The target was a tail assembly chaperone from Caudoviricetes.

Target sequence: MTNIFKLDDIRSAAERRFAPTKFELGDGTVVTLPSVLRLGEKAREKVFAAIDEITDIQDQDDKDDSEVAEAVVEVTGRILAEVADRPKKLLASLEHDDIEVQAHLYMTVLTRWTKEVQMGEAESSPS

Starting binder sequence: DERLYFHDGDEMSEEEFNKVKKAVEKDIDYYEKRYGKNPRIRKTIEQIRKTLNSKPKSNYISNFYALNFLLLRLMILIYEEMEREAAEQ

Co-folded model of the target and the binder:
């Protein structure tokens, strides 16, 4: 089988996976998160510990959606605070009186930050 | 696609979750075959399957959140394993 790969496509894919993610806030401030692939070992350990907390809460018999939302905000908040260049501004912009809406906002930021890592490998296939 | 990892709203139906579940099951079957010798990857895949099969009363949003965190962990571990494999060549 003959495979022809364009170097520009290879370069572009790598640039997307390792590129920082930027969020423009309502006041025009830009908050930058480095690629999850560029996290140091200590930052990765904190991310893994936070994930363990979320999965442990999911297993509790008497949880409700508000309790899970509170945990998501706390855990995701710690991840974003670890990785963002302006964490206080980012987290303040995501505050909401309804904790379930706040959890949704936090999860939206998290998934946008990690999109290229999560999608690229799972969807990759030579044609 | 973006719809697999994004959900617009703070509630999620079983129908909506099942679309994500079908796509994720294909991906983790592939990753288990390729990286399943790595015990941390295998454990993470077991946790994903448990989350995919968990049955809340009606709202699947908590399952969806847990799934996204587990998928993030899985992808980090896979990239670490890819780096190890490249270094061993």
């Amino acid at each position: 089988m003959t495979n022809i790969f364009k170097l520009d496509d290879i370069r572009s894919a790598a640039e997307r996976r390792f590129a920082p993610t930027k969020f423009e806030l309502g006041d025009g401030t830009v908050v930058t998160l480095p690629s999850v692939l560029r996290l140091g070992e200590k930052a990765r350990e904190k991310v893994f510990a936070a994930i363990d907390e979320i999965t442990d809460i999911q297993d509790q018999d008497d949880k409700d959606d508000s309790e899970v939302a509170e945990a998501v905000v706390e855990v995701t908040g710690r991840i974003l605070a670890e990785v963002a260049d302006r964490p206080k501004k980012l987290l303040a912009s995501l505050e909401h009186d309804d904790i379930e809406v706040q959890a949704h906002l936090y999860m939206t930021v998290l998934t946008r930050w990690t999109k290229e890592v999560q999608m690229g490998e799972a969807e990759s296939s030579p044609s | 696609d973006e719809r697999l990892y994004f959900h617009d709203g703070d509630e999620m139906s079983e129908e909506e979750f099942n679309k994500v579940k079908k796509a994720v099951e294909k991906d983790i079957d592939y990753y288990e075959k390729r990286y399943g010798k790595n015990p941390r990857i295998r454990k993470t895949i077991e946790q994903i399957r448990k989350t995919l099969n968990s049955k809340p009363k009606s709202n699947y949003i908590s399952n969806f959140y847990a799934l996204n965190f587990l998928l993030l962990r899985l992808m980090i571990l896979i990239y670490e394993e890819m780096e190890r494999e490249a270094a061993e060549q």

All structures and outcomes here were computed by a prediction model, and none was measured in an assay.

## Trial 1: Tyr30His/Phe69Ser

In the starting binder, Tyr30 of helix 1 only grazed target Glu121, whereas Phe69 of helix 3 lay in a hydrophobic pocket formed by target Ile51, Ile54, Val75, Ile79, Met107 and Leu110. Tyr30His/Phe69Ser was predicted to diminish binding, and the starting design remained the current lead. His30 made no stable target contact, and Ser69 reached only Ile51. A small, polar serine probably left the pocket underfilled, although the substitutions were not tested separately.

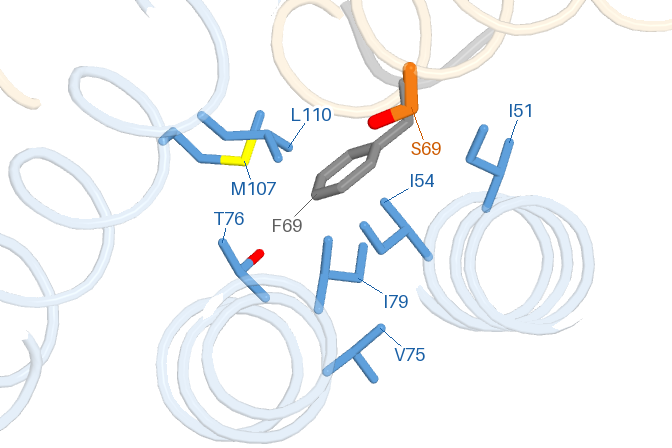
Binder Phe69Ser, with the old side chain in gray, the new one in orange, and target residues including Ile51, Ile54, Met107 and Leu110 in blue. In every panel, a dashed line is a polar contact in that particular model; the text goes by what most predictions agree on, which may be fewer bonds.

## Trial 2: Glu2Lys/Asn68His

Binder Glu2, in the N-terminal loop, had no lasting target contact, while Asn68 of helix 3 touched target Thr111 and hydrogen-bonded through its backbone to target Gln118. Predicted affinity was about the same with Glu2Lys/Asn68His, which was not kept. Lys2 formed a salt bridge with target Glu116, and His68 lay against target Met107 and Thr111. These gains may have been offset by losses, including the bond to Gln118.

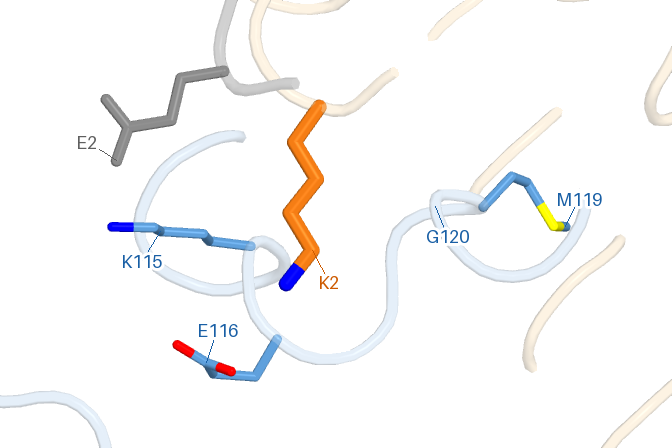
Binder Glu2Lys with target Lys115, Glu116 and Met119.

## Trial 3: Phe6Gly/Met75Ser

Binder Phe6, also in that loop, rested on target Thr111, Arg112 and Lys115, and Met75 of helix 3 on target Val117 and Gln118. Phe6Gly/Met75Ser was computed to be roughly neutral and was set aside. Gly6 had no persistent contact, and Ser75 merely brushed Val117, suggesting that neither original side chain contributed much.

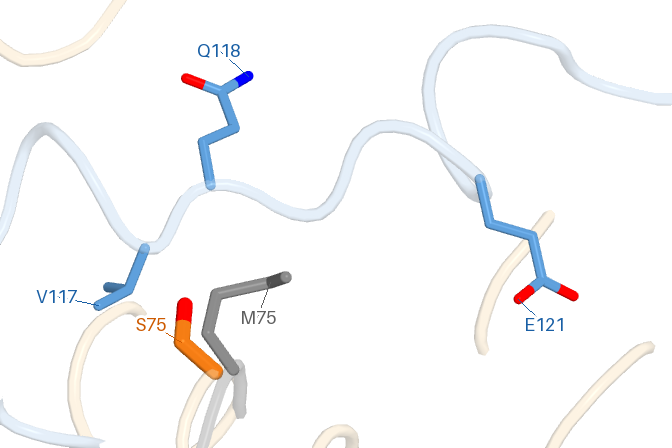
Binder Met75Ser with target Val117, Gln118 and Glu121.

## Trial 4: Ala66Ile

Ala66, in binder helix 3, touched target Gln58. Ala66Ile was predicted to boost binding, and this variant became the current lead. Ile66 kept the same partner, while binder Thr51 gained a hydrogen bond to Gln58 and binder Tyr65 reached target Ala103; some contacts elsewhere lapsed. The larger, branched side chain probably fitted more snugly against the target helix than a methyl group could.

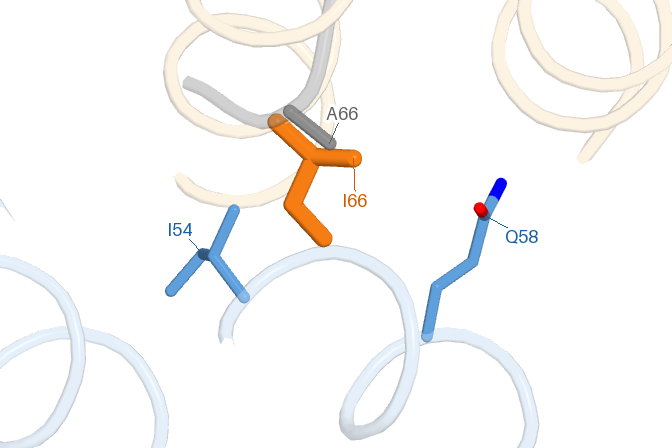
Binder Ala66Ile with target Ile54 and Gln58.

## Trial 5: Tyr30Phe/Leu77Ile

In the current lead, Tyr30 had no stable target contact, and Leu77 of helix 3 lay against target Phe48. Tyr30Phe/Leu77Ile left predicted affinity essentially unchanged and was not retained. Phe30 met Ser125 and Pro126 in the target's C-terminal tail, but Ile77 only skimmed Phe48, which also lost its contact with binder Arg40. Added contact at the tail may have balanced looser packing around Phe48.

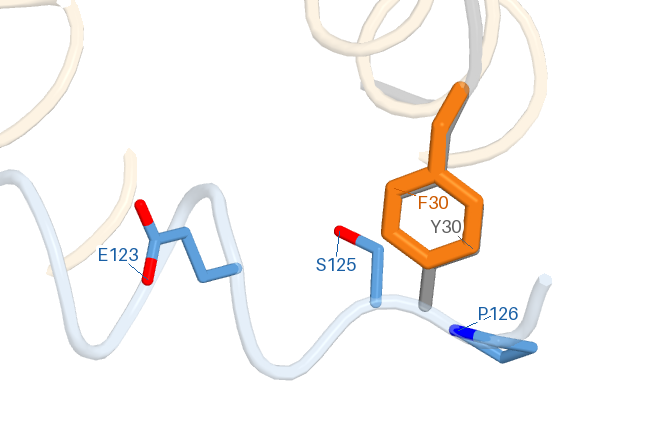
Binder Tyr30Phe with target Glu123, Ser125 and Pro126.

## Trial 6: Phe6Tyr

Phe6Tyr added a hydroxyl to the binder ring that contacted target Thr111, Arg112 and Lys115. The computed effect on binding was negligible, and the current lead stood. Tyr6 touched target Thr108 instead. That the ring could change partners at no apparent cost suggested that it had no specific pocket on this polar surface.

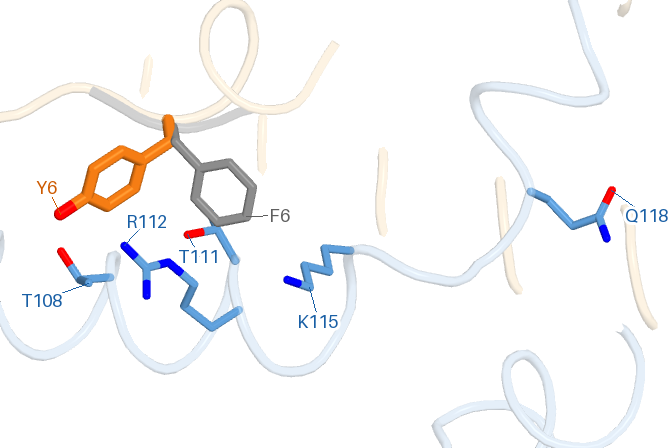
Binder Phe6Tyr with target Thr108, Thr111, Arg112 and Lys115.

## Trial 7: Lys50Arg/Glu80Trp

Binder Lys50 of helix 2 and Glu80 of helix 3 formed salt bridges with target Asp59 and Arg44, respectively. Lys50Arg/Glu80Trp was predicted neither to boost nor to diminish binding and was not adopted. Arg50 preserved the positive charge and the bridge to Asp59. Trp80 lay against Arg44, where aromatic packing may have made up for the lost ion pair.

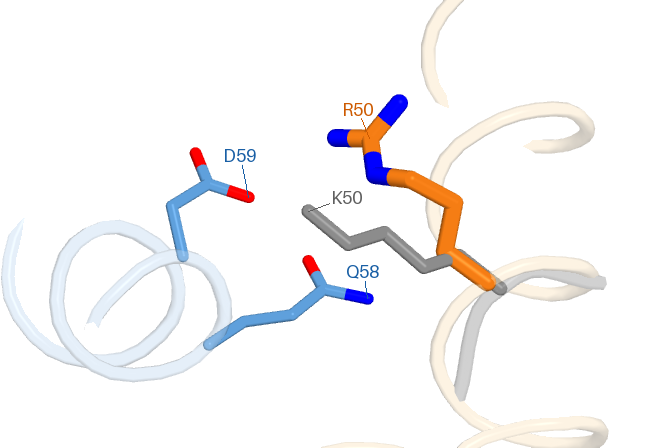
Binder Lys50Arg with target Gln58 and Asp59.

## Trial 8: Asp10Leu/Arg73Lys

Binder loop residue Asp10 sat near the like-charged target Glu100. Arg73, in binder helix 3, lay across target Phe48 and Ile51 and formed a salt bridge with target Asp52. Predicted affinity was higher with Asp10Leu/Arg73Lys, and both substitutions entered the current lead. Leu10 contacted target Val101 and His104, while Lys73 kept all of the arginine's partners. Exchanging charge repulsion for nonpolar packing at position 10 was a plausible explanation, but no variant isolated either substitution.

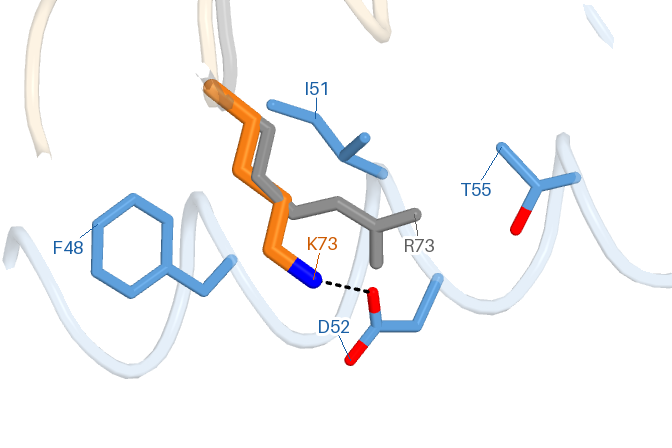
Binder Arg73Lys with target Phe48, Ile51 and Asp52.

## Trial 9: Asn68Ser

In the current lead, Asn68 hydrogen-bonded through its backbone to target Gln118. Asn68Ser was computed to be about neutral and was not carried forward. Ser68 lacked that bond and made only glancing contact with target Met107. Together with the earlier histidine variant, this suggested that the interface depended little on position 68.

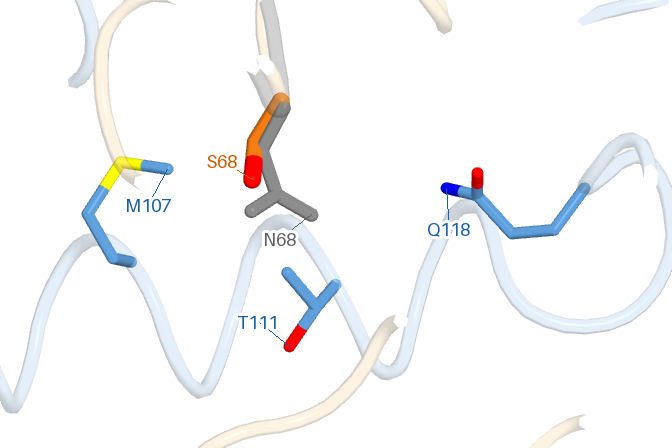
Binder Asn68Ser with target Met107, Thr111 and Gln118.

## Trial 10: Tyr5Asp/Tyr30His

Binder loop residue Tyr5 rested on target Gln118 and Met119 and hydrogen-bonded to the Gln118 backbone; binder Tyr30 had no regular target partner. Tyr5Asp/Tyr30His made little difference to predicted binding and was dropped. Asp5 touched target Lys115 instead, and His30 remained unengaged. The Tyr5 contacts thus appeared dispensable, and the tolerance of His30 here pointed to Phe69Ser as the likelier cause of the loss in trial 1.

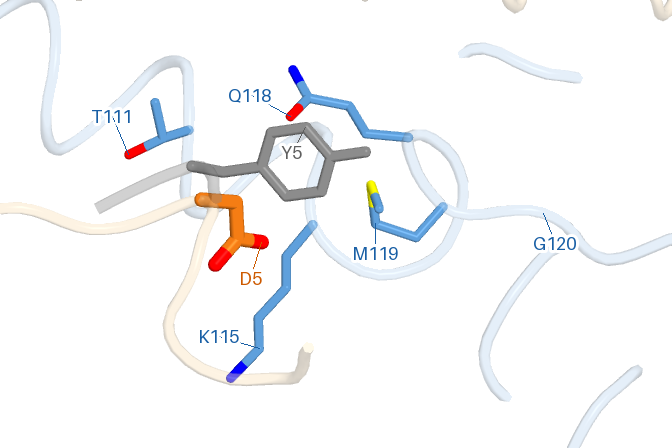
Binder Tyr5Asp with target Lys115, Gln118 and Met119.

## Trial 11: Leu70Ile

Leu70, in binder helix 3, contacted target Thr55. With Leu70Ile, predicted affinity was similar to that of the current lead, which was retained. Ile70 still touched Thr55, now joined by binder Gln47. The site apparently accepted either branching pattern in a nonpolar side chain of this size.

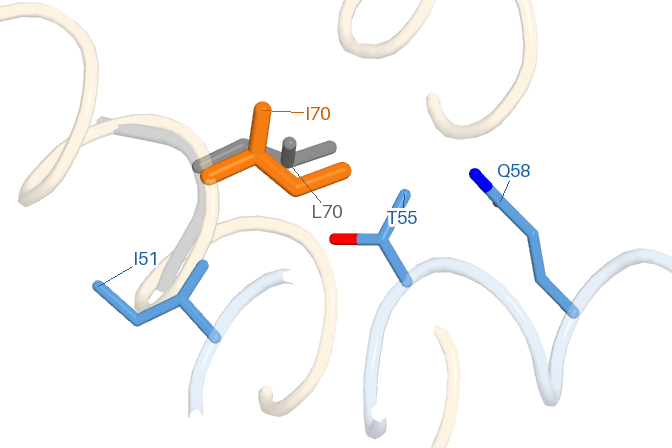
Binder Leu70Ile with target Ile51, Thr55 and Gln58.

## Trial 12: Asp1Ser/Phe6Asp

Asp1, at the binder's N terminus, grazed target Met119, and binder Phe6 still lay on target Thr111, Arg112 and Lys115. Asp1Ser/Phe6Asp had no appreciable effect on computed binding and was not kept. Ser1 made no lasting contact, while Asp6 formed a salt bridge with Arg112. An acidic residue suited this basic patch, but the bridge may only have replaced what the ring had supplied.

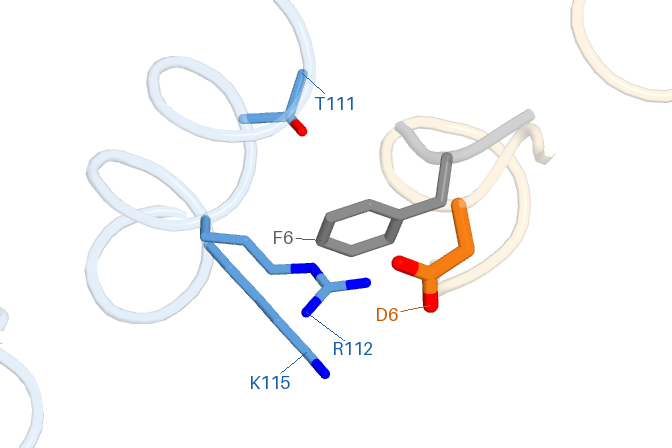
Binder Phe6Asp with target Thr111, Arg112 and Lys115.

## Trial 13: Tyr5Phe/Phe6Glu

Binder Tyr5 contacted target Gln118 and Met119, with a hydrogen bond to the Gln118 backbone, and its neighbor Phe6 covered target Thr111, Arg112 and Lys115. Tyr5Phe/Phe6Glu was computed to be favorable, and both substitutions joined the current lead. Phe5 only brushed Thr111, whereas Glu6 both lay along Arg112 and formed a salt bridge with it. Binder Leu72 also gained contact with target Leu110. Being longer than aspartate, glutamate may have combined packing and charge pairing more effectively, although a contribution from Phe5 could not be excluded.

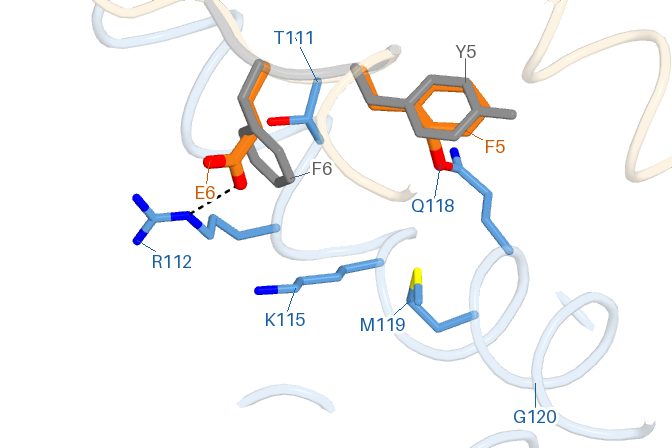
Binder Tyr5Phe/Phe6Glu with target Thr111, Arg112, Lys115, Gln118 and Met119.

## Trial 14: Phe5Tyr/Phe69Leu

In the current lead, Phe5 lightly touched target Thr111, and Phe69 filled the hydrophobic pocket, where its partners now included target Val72. Predicted affinity held roughly steady with Phe5Tyr/Phe69Leu, which was not adopted. Tyr5 grazed target Thr111 and Gln118 without regaining its hydrogen bond. Leu69 retained target Ile51, Ile54, Val75 and Leu110 but lost Val72, Ile79 and Met107. Leucine probably supplied enough nonpolar bulk for the pocket, perhaps helped by new contacts from neighboring binder residues.

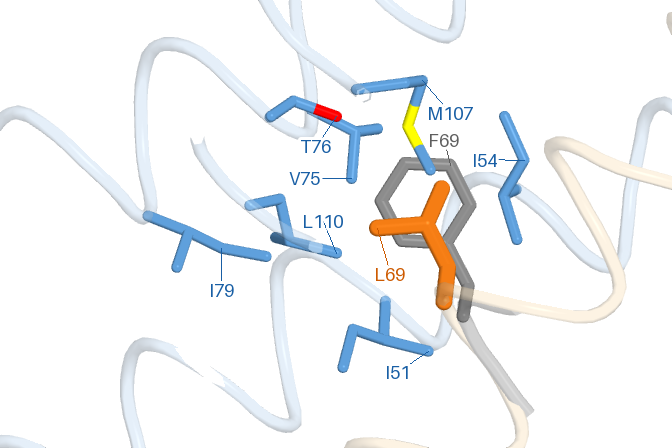
Binder Phe69Leu with target Ile51, Ile54, Val75, Ile79, Met107 and Leu110.

## Trial 15: Leu72Tyr

Binder Leu72, about one helical turn from Phe69, sat against target Ile51 and Leu110. Leu72Tyr was computed to be unfavorable and was discarded. Tyr72 reached target Val36, Leu110, Trp113 and Thr114 but left Ile51, and binder Phe69 lost contact with target Ile79. Despite touching more residues, the bulky ring and its polar hydroxyl may have fitted this largely nonpolar site poorly and disturbed the adjacent pocket.

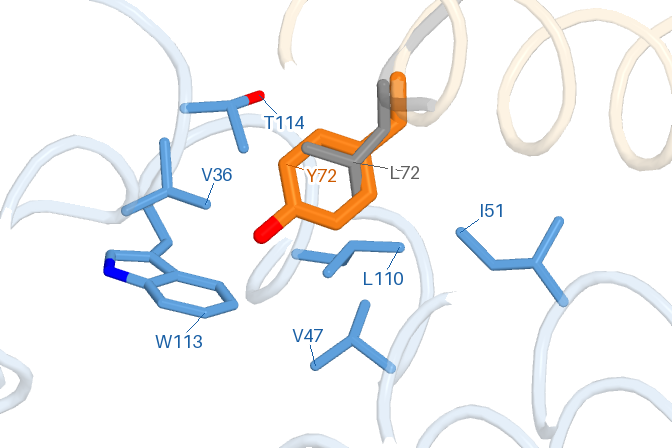
Binder Leu72Tyr with target Val36, Ile51, Leu110, Trp113 and Thr114.

## Trial 16: Glu2Phe/Arg40Asn

Binder Glu2 now touched target Met119, while Arg40 of helix 2 formed a salt bridge with target Glu45 and leaned on target Phe48. Glu2Phe/Arg40Asn left predicted binding much as it was, and the current lead was unchanged. Phe2 also touched Met119, and Asn40 had no stable target contact. The arginine's interactions probably added little, unless Phe2 compensated for their loss.

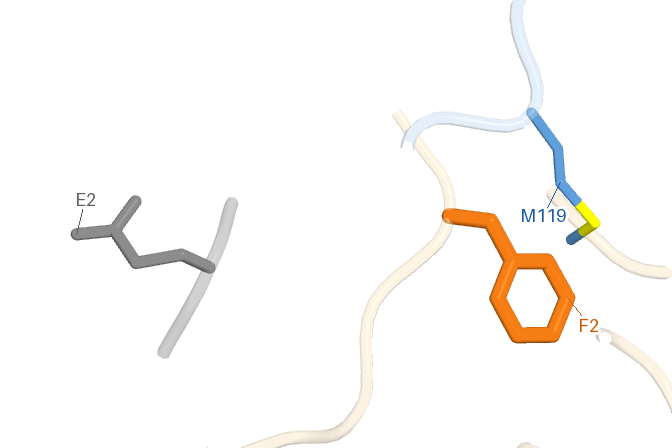
Binder Glu2Phe with target Met119, the old binder superimposed on the new pose.

## Trial 17: Tyr65Val/Phe69Ser

Tyr65, in binder helix 3, contacted target Val72 and Met107, both of which also lined the pocket around binder Phe69. Predicted affinity was far lower with Tyr65Val/Phe69Ser, and the pair was rejected. Val65 kept both partners, but Ser69 again reached only target Ile51. The vacated pocket was the likely main cause. The drop exceeded that in trial 1, possibly because position 65 also lost bulk, although the two trials began from different designs.

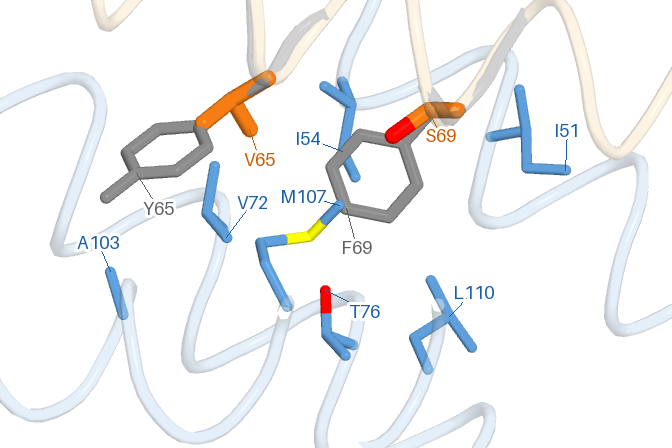
Binder Tyr65Val/Phe69Ser with target Ile51, Ile54, Val72, Met107 and Leu110.

## Trial 18: Leu77Tyr/Tyr79Phe

Farther along binder helix 3, Leu77 rested on target Phe48, and Tyr79 on target Phe18 and Leu37. Leu77Tyr/Tyr79Phe was predicted to diminish binding and was not retained. Both new residues kept those partners, so their own contacts did not explain the result. Elsewhere, binder Arg40 parted from target Glu45 and Phe48, and binder Leu72 exchanged target Leu110 for Val36. Crowding by Tyr77 or loss of the Tyr79 hydroxyl could have been responsible.

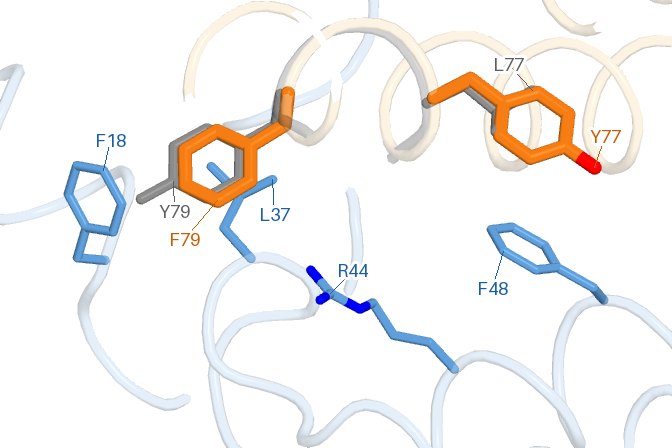
Binder Leu77Tyr/Tyr79Phe with target Phe18, Leu37, Arg44 and Phe48.

## Final design and target preferences

The best design came from trial 13 and carried Tyr5Phe/Phe6Glu/Asp10Leu/Ala66Ile/Arg73Lys. Its predicted affinity was far higher than that of the starting binder, and its interface was modelled with confidence.

Final binder sequence: DERLFEHDGLEMSEEEFNKVKKAVEKDIDYYEKRYGKNPRIRKTIEQIRKTLNSKPKSNYISNFYILNFLLLKLMILIYEEMEREAAEQ

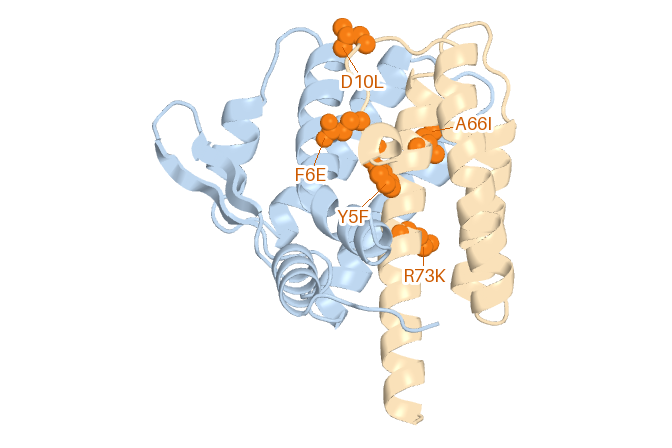
The whole final complex, with the target in pale blue, the binder in pale orange and the side chains that differ from the start as orange spheres.

The predictions favored a nonpolar face on binder helix 3, laid against the target's helices. At its center, position 69 called for a sizeable hydrophobic side chain, phenylalanine or leucine, in the pocket around target Ile51, Ile54, Val75 and Leu110. Isoleucine was preferred to alanine at binder position 66, and leucine to tyrosine at 72, while either leucine or isoleucine served at 70 and 77.

Around this core, the favored designs complemented the target's charges, pairing binder Glu6 with target Arg112 and basic residues at binder positions 50 and 73 with target Asp59 and Asp52. They also had leucine rather than aspartate at binder position 10, where the acid had faced target Glu100. The gains involving positions 6, 10 and 73 came only from paired substitutions. Binder positions 1, 2, 5, 30, 40, 68, 75 and 80 appeared tolerant of the changes tried. The predictions argued against tyrosine at 72, against Leu77Tyr/Tyr79Phe as a pair and, most strongly, against variants that left a small polar residue at 69.